# Nanobody edits at a helical face of an Hpt domain

The only cysteine in the target, an Hpt domain-containing protein from Nitratidesulfovibrio, sits on a helical face among aliphatic side chains, arginines and acidic residues. The binder modelled against this face is a 112-residue nanobody. All structures and binding outcomes here are computational estimates, and none has been measured.

Target: GTAPPRPVSPVPPAASGGQRTEPHGHMGDDIDPFIPGLLETLDAALDDARRGRADGSTFAVQEAAARIAGKAESFGLRVLERIARCVERAATADDMEAVRDLLPELEAAVERNRIALAPRVGQATRRG

Starting nanobody: EVQLVESGGGLVQAGGSLRLSCVASGISLDGKPLAWYRQPPGNERDWVATILKRWKDYADSVKGRFTVSRDNAKNTLYLQMNSLEPEDTATYYCWDILNDIWGQGTLVTVSS

Here is the predicted structure of the unmutated complex.
């Protein structure tokens, strides 16, 4: 028969369903010490994006979204990365109406990752 | 149960056109952020297009040739692919971004 391929794809094939927003199982424990800094960066960037929206500054939104997208990419957070890239590109196009429509989606994506990663923060800081 | 099912793939000559469909069941696609991705043979899955409300965006490699659209009455996401090139050969997937649900894919083969 066909030899089964055993290397696990970083992006699951369609048969395994969608990618998770929970990076801890896919990223292993090697990234746990970096999770608090990741969460701080995401929170700060999200605050900057909110301020940019309030100020009407698509440039500020673009910069903040790019930071979120870059961190999400580095940590393999596929859903967060895609949403952040959408906000970044809408801001680059100077489309504040699109930014206002998309920013709640980015907020939701950041929150989902915070919830998923929160248990690993305690584990990383409790090494005996 | 929420499902996304892609269809419309097949064999097409370079320069040709093809329209992919992604039909949803168990959920409404209206107003949802949705994407198309593709996986060329032996390669990683690459982003193709996103539609979020009225915002549409495309990878540079397909901009001007591909158009993403949504028909809410049919609960269907479309990808119109024109001026196809052999490099467009891939399995194409639709993705419900927020629910993180993928379809099973439809194969597009572009022959020269």
């Amino acid at each position: 028969g066909t030899a089964p391929p055993r290397p696990v794809s970083p992006v699951p094939p369609a048969a395994s369903g969608g990618q998770r927003t929970e990076p801890h199982g896919h990223m292993g424990d090697d990234i746990d010490p970096f999770i608090p800094g990741l969460l701080e960066t995401l929170d700060a960037a999200l605050d900057d994006a909110r301020r940019g929206r309030a100020d009407g500054s698509t440039f500020a939104v673009q910069e903040a979204a790019a930071r979120i997208a870059g961190k999400a990419e580095s940590f393999g957070l596929r859903v967060l990365e895609r949403i952040a890239r959408c906000v970044e590109r809408a801001a680059t196009a100077d489309d504040m109406e699109a930014v206002r429509d998309l920013l709640p989606e980015l907020e939701a994506a950041v929150e989902r990752n915070r919830i998923a990663l929160a248990p690993r923060v305690g584990q990383a800081t409790r090494r005996g | 149960e929420v499902q996304l099912v892609e269809s419309g793939g097949g064999l097409v000559q370079a320069g040709g056109s093809l329209r992919l469909s992604c039909v949803a069941s168990g959920i409404s696609l209206d107003g949802k952020p949705l994407a198309w991705y593709r996986q060329p043979p032996g390669n990683e899955r690459d982003w193709v297009a996103t539609i979020l409300k009225r915002w549409k965006d495309y990878a540079d490699s397909v901009k001007g040739r591909f158009t993403v659209s949504r028909d809410n009455a049919k609960n269907t996401l479309y990808l119109q692919m024109n001026s196809l090139e052999p490099e467009d050969t891939a399995t194409y997937y639709c993705w419900d971004i927020l629910n993180d649900i993928w379809g099973q894919g439809t194969l597009v083969t572009v022959s020269s």

Numbering is sequential along each chain and follows no antibody scheme. Each variant is made from and compared with the reference, the best design so far, which is initially the starting nanobody.

## Asp57 to Trp

The binder's Asp57, in CDR2, lies against target Arg89 and forms a salt bridge with it. With Trp here, the variant underperforms in silico. No reliable pose emerges, plausibly because a bulky, neutral indole cannot replace the charge pairing.

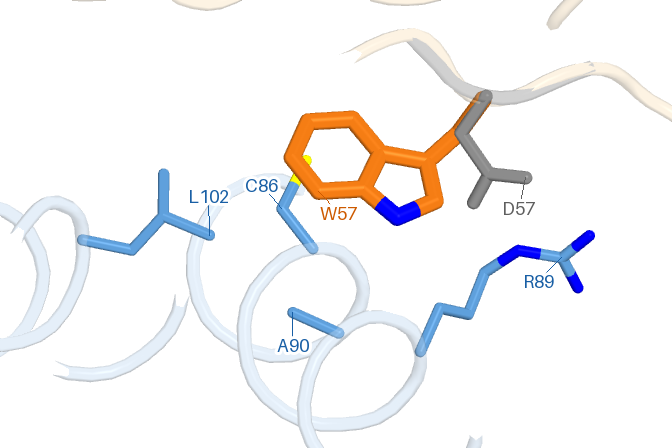
Asp57 to Trp on the reference pose, near target Cys86, Arg89, Ala90 and Leu102, with the old side chain gray, the new one orange and target residues blue. Each close-up shows one of several predicted models, with close polar atoms joined by dashes; the text counts only contacts that most of the models share.

## Lys53 to Arg

Lys53 in CDR2 rests against target Asp101. Arg leaves computed binding about level, and the edit is not kept. The new side chain only grazes Asp101, and binder Leu98 loses its backbone hydrogen bond to target Arg112. Retaining the positive charge may be sufficient here.

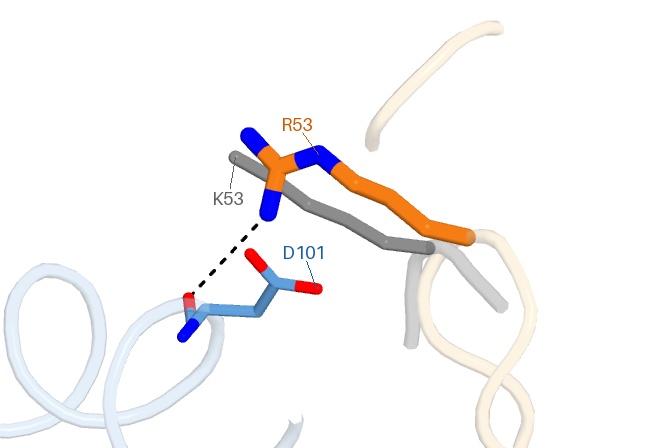
Lys53 to Arg beside target Asp101, with the old binder laid onto the new pose.

## Leu98 to Ala

Leu98 in CDR3 hydrogen-bonds to target Arg112 through its backbone. The Ala variant comes out ahead in the prediction and becomes the reference. The hydrogen bond survives, the pose shifts, and binder Leu52 gains contact with target Asp101. The leucine side chain seems unnecessary, and trimming it may let the nanobody settle more comfortably.

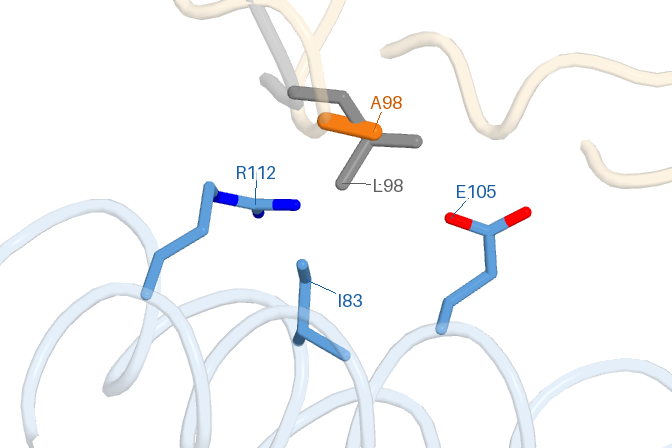
Leu98 to Ala, with target Ile83, Glu105 and Arg112.

## Asp57 to Gln

This edit puts a neutral amide in place of the carboxylate paired with target Arg89. Computed binding goes down sharply, and the model cannot place the nanobody with confidence. Since polar Gln and aromatic Trp both fall behind, the negative charge probably matters.

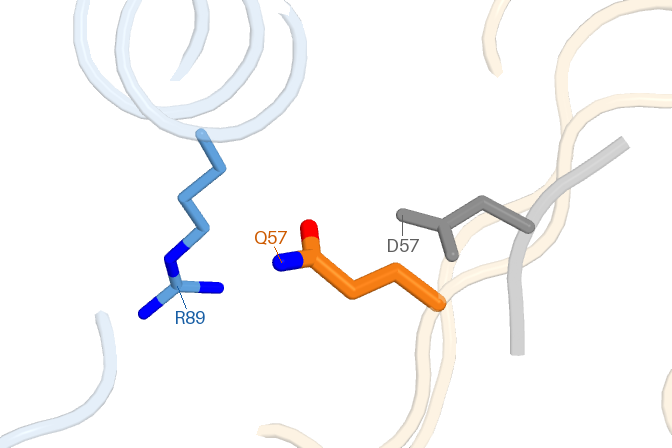
Asp57 to Gln beside target Arg89.

## Asp100 to Tyr

Asp100 in CDR3 forms a salt bridge with target Arg78 and touches Val79. Tyr is expected to reduce affinity greatly. The complex has no dependable pose, and the edit alone cannot separate lost charge from added bulk.

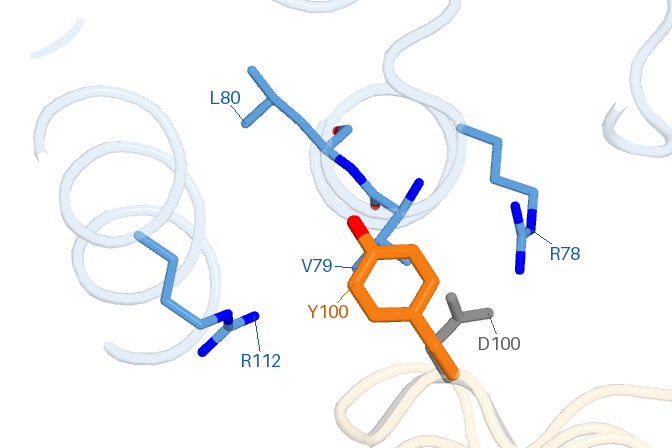
Asp100 to Tyr on the reference pose, with target Arg78, Val79, Leu80 and Arg112.

## Asp100 to Asn

Asn keeps the size of the aspartate that contacts target Arg78 and Val79 but removes its charge. The prediction is essentially unchanged, and the reference stays. In a shifted pose, Asn still touches Val79, while the salt bridge and the hydrogen bond from binder Tyr37 to target Arg82 disappear. The charge thus looks dispensable, making bulk the likelier problem with Tyr.

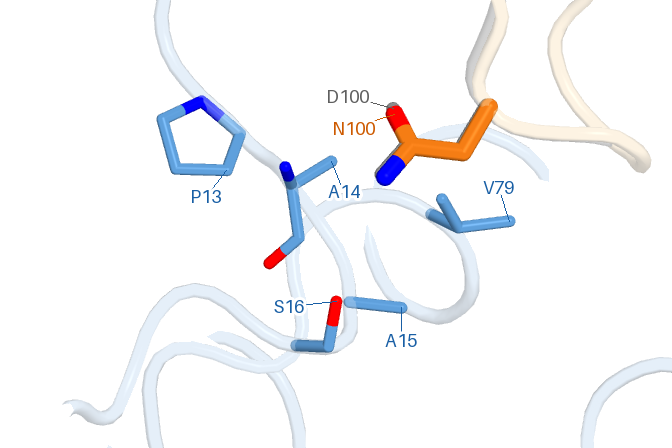
Asp100 to Asn, with the old binder laid onto the new pose near target Pro13 through Ser16 and Val79.

## Tyr58 to Glu and Trp95 to Glu

Tyr58 in CDR2 makes a backbone hydrogen bond to target Arg89, and Trp95 in CDR3 covers target Arg78, Val79 and Arg82. With both replaced by Glu, the nanobody is less likely to bind, by the model.

Glu95 forms a salt bridge with Arg82, but Glu58 has no stable contact. The pose moves, separating binder Trp47 from Arg82 and costing binder Leu52 its contact and Lys53 its salt bridge with target Asp101. One new ion pair may be poor compensation for a broad aromatic surface, although neither edit is tested alone.

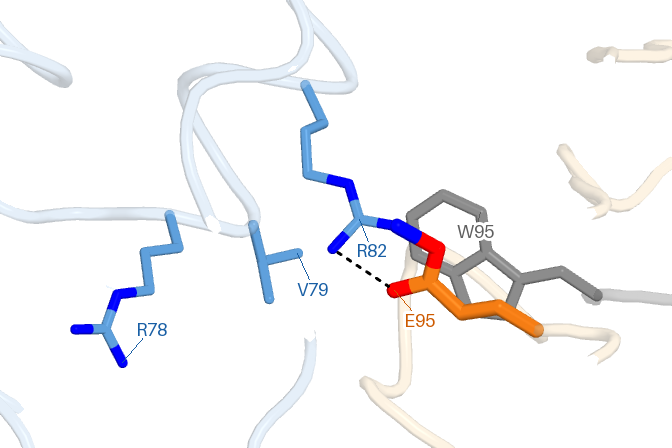
Trp95 to Glu, with target Arg78, Val79 and Arg82.

## Leu52 to Tyr and Asp57 to Asn

Leu52 in CDR2 nestles against target Asp101 and Leu102, while Asp57 pairs with target Arg89. The double variant comes out far behind in the prediction and yields no trustworthy pose. Losing the charge at 57 could account for this, as the earlier edits there suggest, so the effect of Tyr52 remains unknown.

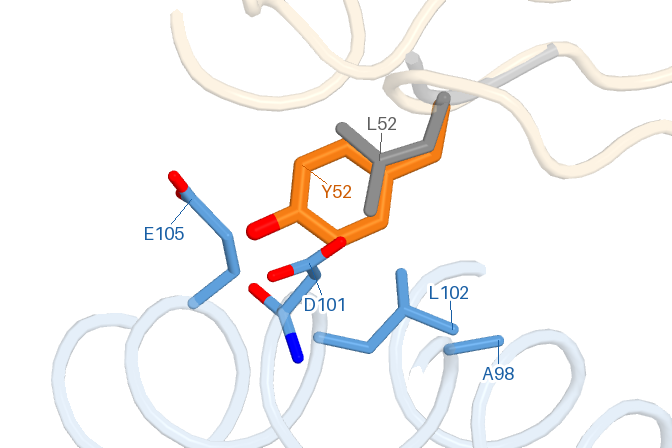
Leu52 to Tyr on the reference pose, with target Ala98, Asp101, Leu102 and Glu105.

## Pro33 to Arg

Pro33 in CDR1 touches target Glu105. With Arg in its place, computed binding drops steeply and the pose becomes uncertain. Despite the nearby acid, a long, charged side chain may fit poorly beside the target's nonpolar Ile83.

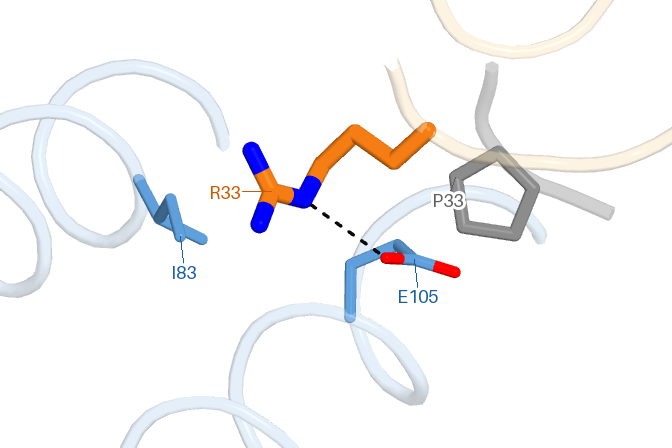
Pro33 to Arg, with target Ile83 and Glu105.

## Tyr58 to Gln

Tyr58 reaches target Arg89 through its main chain. Gln performs much like the reference in silico and is not adopted. The pose shifts but the hydrogen bond persists, as suits a contact that needs no particular side chain.

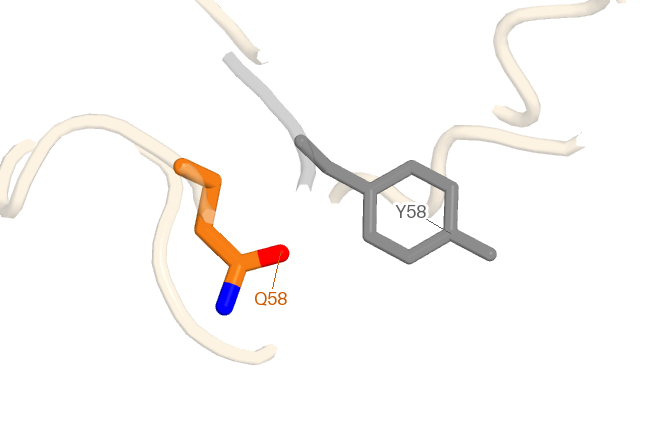
Tyr58 to Gln, with no target residue close enough to draw.

## Tyr58 to Asn

A shorter amide now occupies the position bonded to target Arg89. Expected affinity holds steady, so Tyr stays. The backbone bond remains, and binder Ile97 gains contact with target Val79 while binder Leu52 leaves target Asp101, changes that may offset each other.

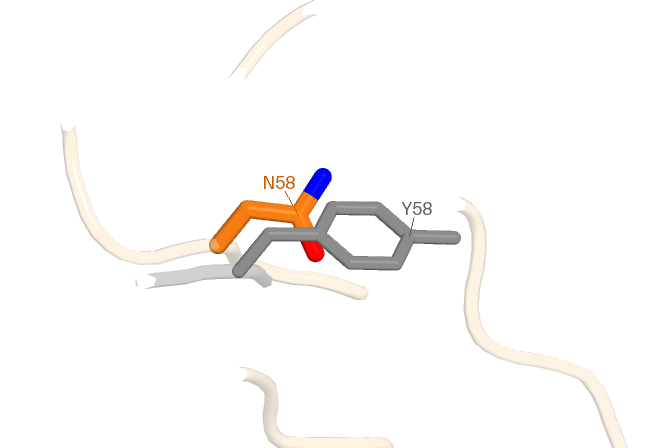
Tyr58 to Asn, with no target residue within drawing range.

## Tyr58 to His

His places a smaller ring on the backbone that meets target Arg89. The variant roughly ties with the reference in the prediction and is set aside. That backbone bond holds, though binder Tyr37 loses its hydrogen bond to target Arg82. The side chain at 58 appears to contribute little.

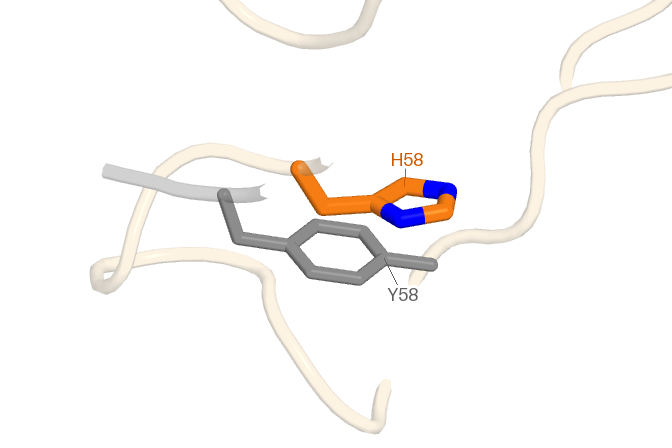
Tyr58 to His, with no target residue near enough to show.

## Lys53 to Arg alongside Ala98

In the current reference, Lys53 both touches target Asp101 and forms a salt bridge with it. This time Arg underperforms in silico. It keeps the contact but not the bridge, the pose shifts, and the bond between binder Tyr37 and target Arg82 is lost. The earlier Arg edit had no such bridge to break, which may explain the difference.

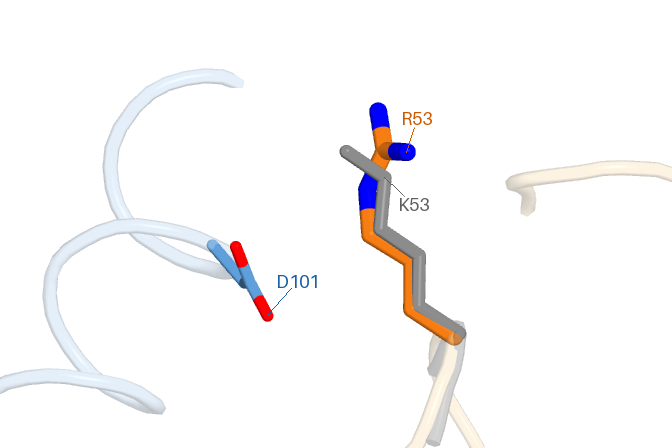
Lys53 to Arg near target Asp101, with the old binder superimposed on the new pose.

## Trp55 to Leu

Trp55 in CDR2 spreads across the target's Cys86, Arg89, Ala90, Ala98 and Leu102. Leu makes the nanobody much less likely to bind, by the model, and no convincing pose is found. Although hydrophobic, leucine is probably too small to span the patch that the indole covers.

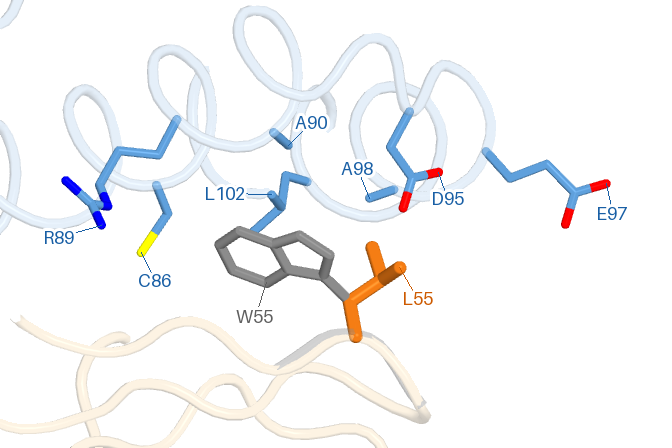
Trp55 to Leu on the reference pose, with target Cys86, Arg89, Ala90, Asp95, Glu97, Ala98 and Leu102.

## Pro33 to Leu and Asn99 to Gly

Pro33 contacts target Glu105, whereas Asn99 in CDR3 has no consistent partner. Together, the edits are expected to enhance affinity greatly, and this variant becomes the reference.

In the shifted pose, Leu33 lies against target Ile83, Cys86 and Leu102, and Gly99 still has no partner. Binder Trp55 loses contact with target Arg89, and binder Ala98 loses its hydrogen bond to target Arg112. Covering a nonpolar patch could explain the gain and would fit the poor showing of Arg33. However, Gly99 may also help by freeing the loop, so the credit belongs to the pair.

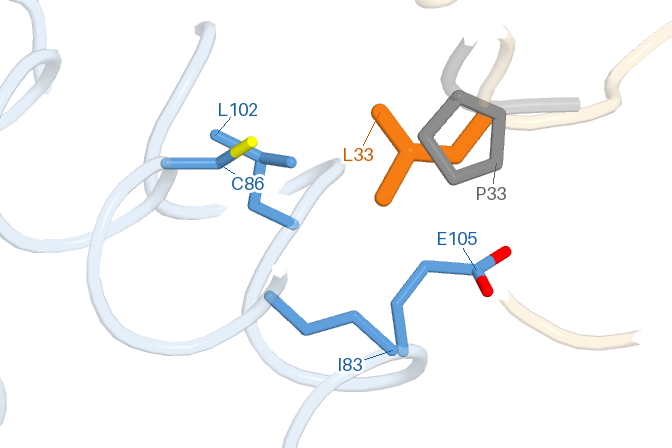
Pro33 to Leu, with target Ile83, Cys86, Leu102 and Glu105.

## Ser28 to Asp and Asp100 to Asn

Ser28 in CDR1 has no lasting target contact, and Asp100 now touches only target Val79. Computed binding barely moves, and neither edit is carried forward. The pose shifts, but Asp28 finds no partner and Asn100 keeps the Val79 contact, again suggesting that position 100 needs no charge.

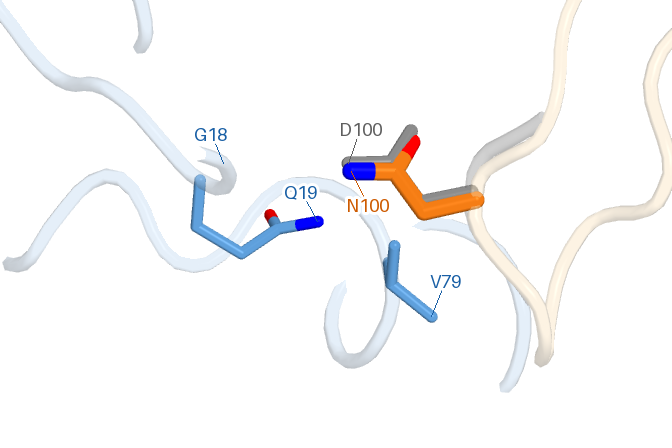
Asp100 to Asn, with the old binder laid onto the new pose near target Gly18, Gln19 and Val79.

## The final design and the target's preferences

The best design carries Pro33 to Leu, Leu98 to Ala and Asn99 to Gly. It far outperforms the starting nanobody in silico, with a confidently predicted interface.

Final nanobody: EVQLVESGGGLVQAGGSLRLSCVASGISLDGKLLAWYRQPPGNERDWVATILKRWKDYADSVKGRFTVSRDNAKNTLYLQMNSLEPEDTATYYCWDIAGDIWGQGTLVTVSS

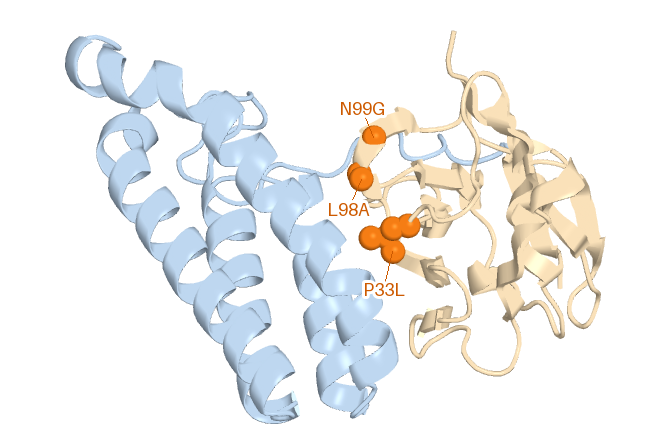
The final complex, with the target pale blue, the binder pale orange and side chains that differ from the start as orange spheres.

The predictions favor nonpolar coverage of the target's Ile83, Cys86, Ala90, Ala98 and Leu102, supplied by binder Trp55, Leu52, Ile97 and Leu33, the last tested only with Gly99. Binder Trp47 and Trp95 extend this surface over target Arg82, and Trp95 also covers Val79. Around that core, the model prefers binder Asp57 opposite target Arg89 and binder Lys53 opposite target Asp101.

In the binder's CDR3, small residues suit positions 98 and 99, and either Asp or Asn suits 100. Position 58 works through its backbone and tolerates Gln, Asn or His. The predictions argue against neutralizing Asp57, shrinking Trp55, placing Arg at 33 or 53, adding a bulky ring at 100, or introducing Glu at both 58 and 95.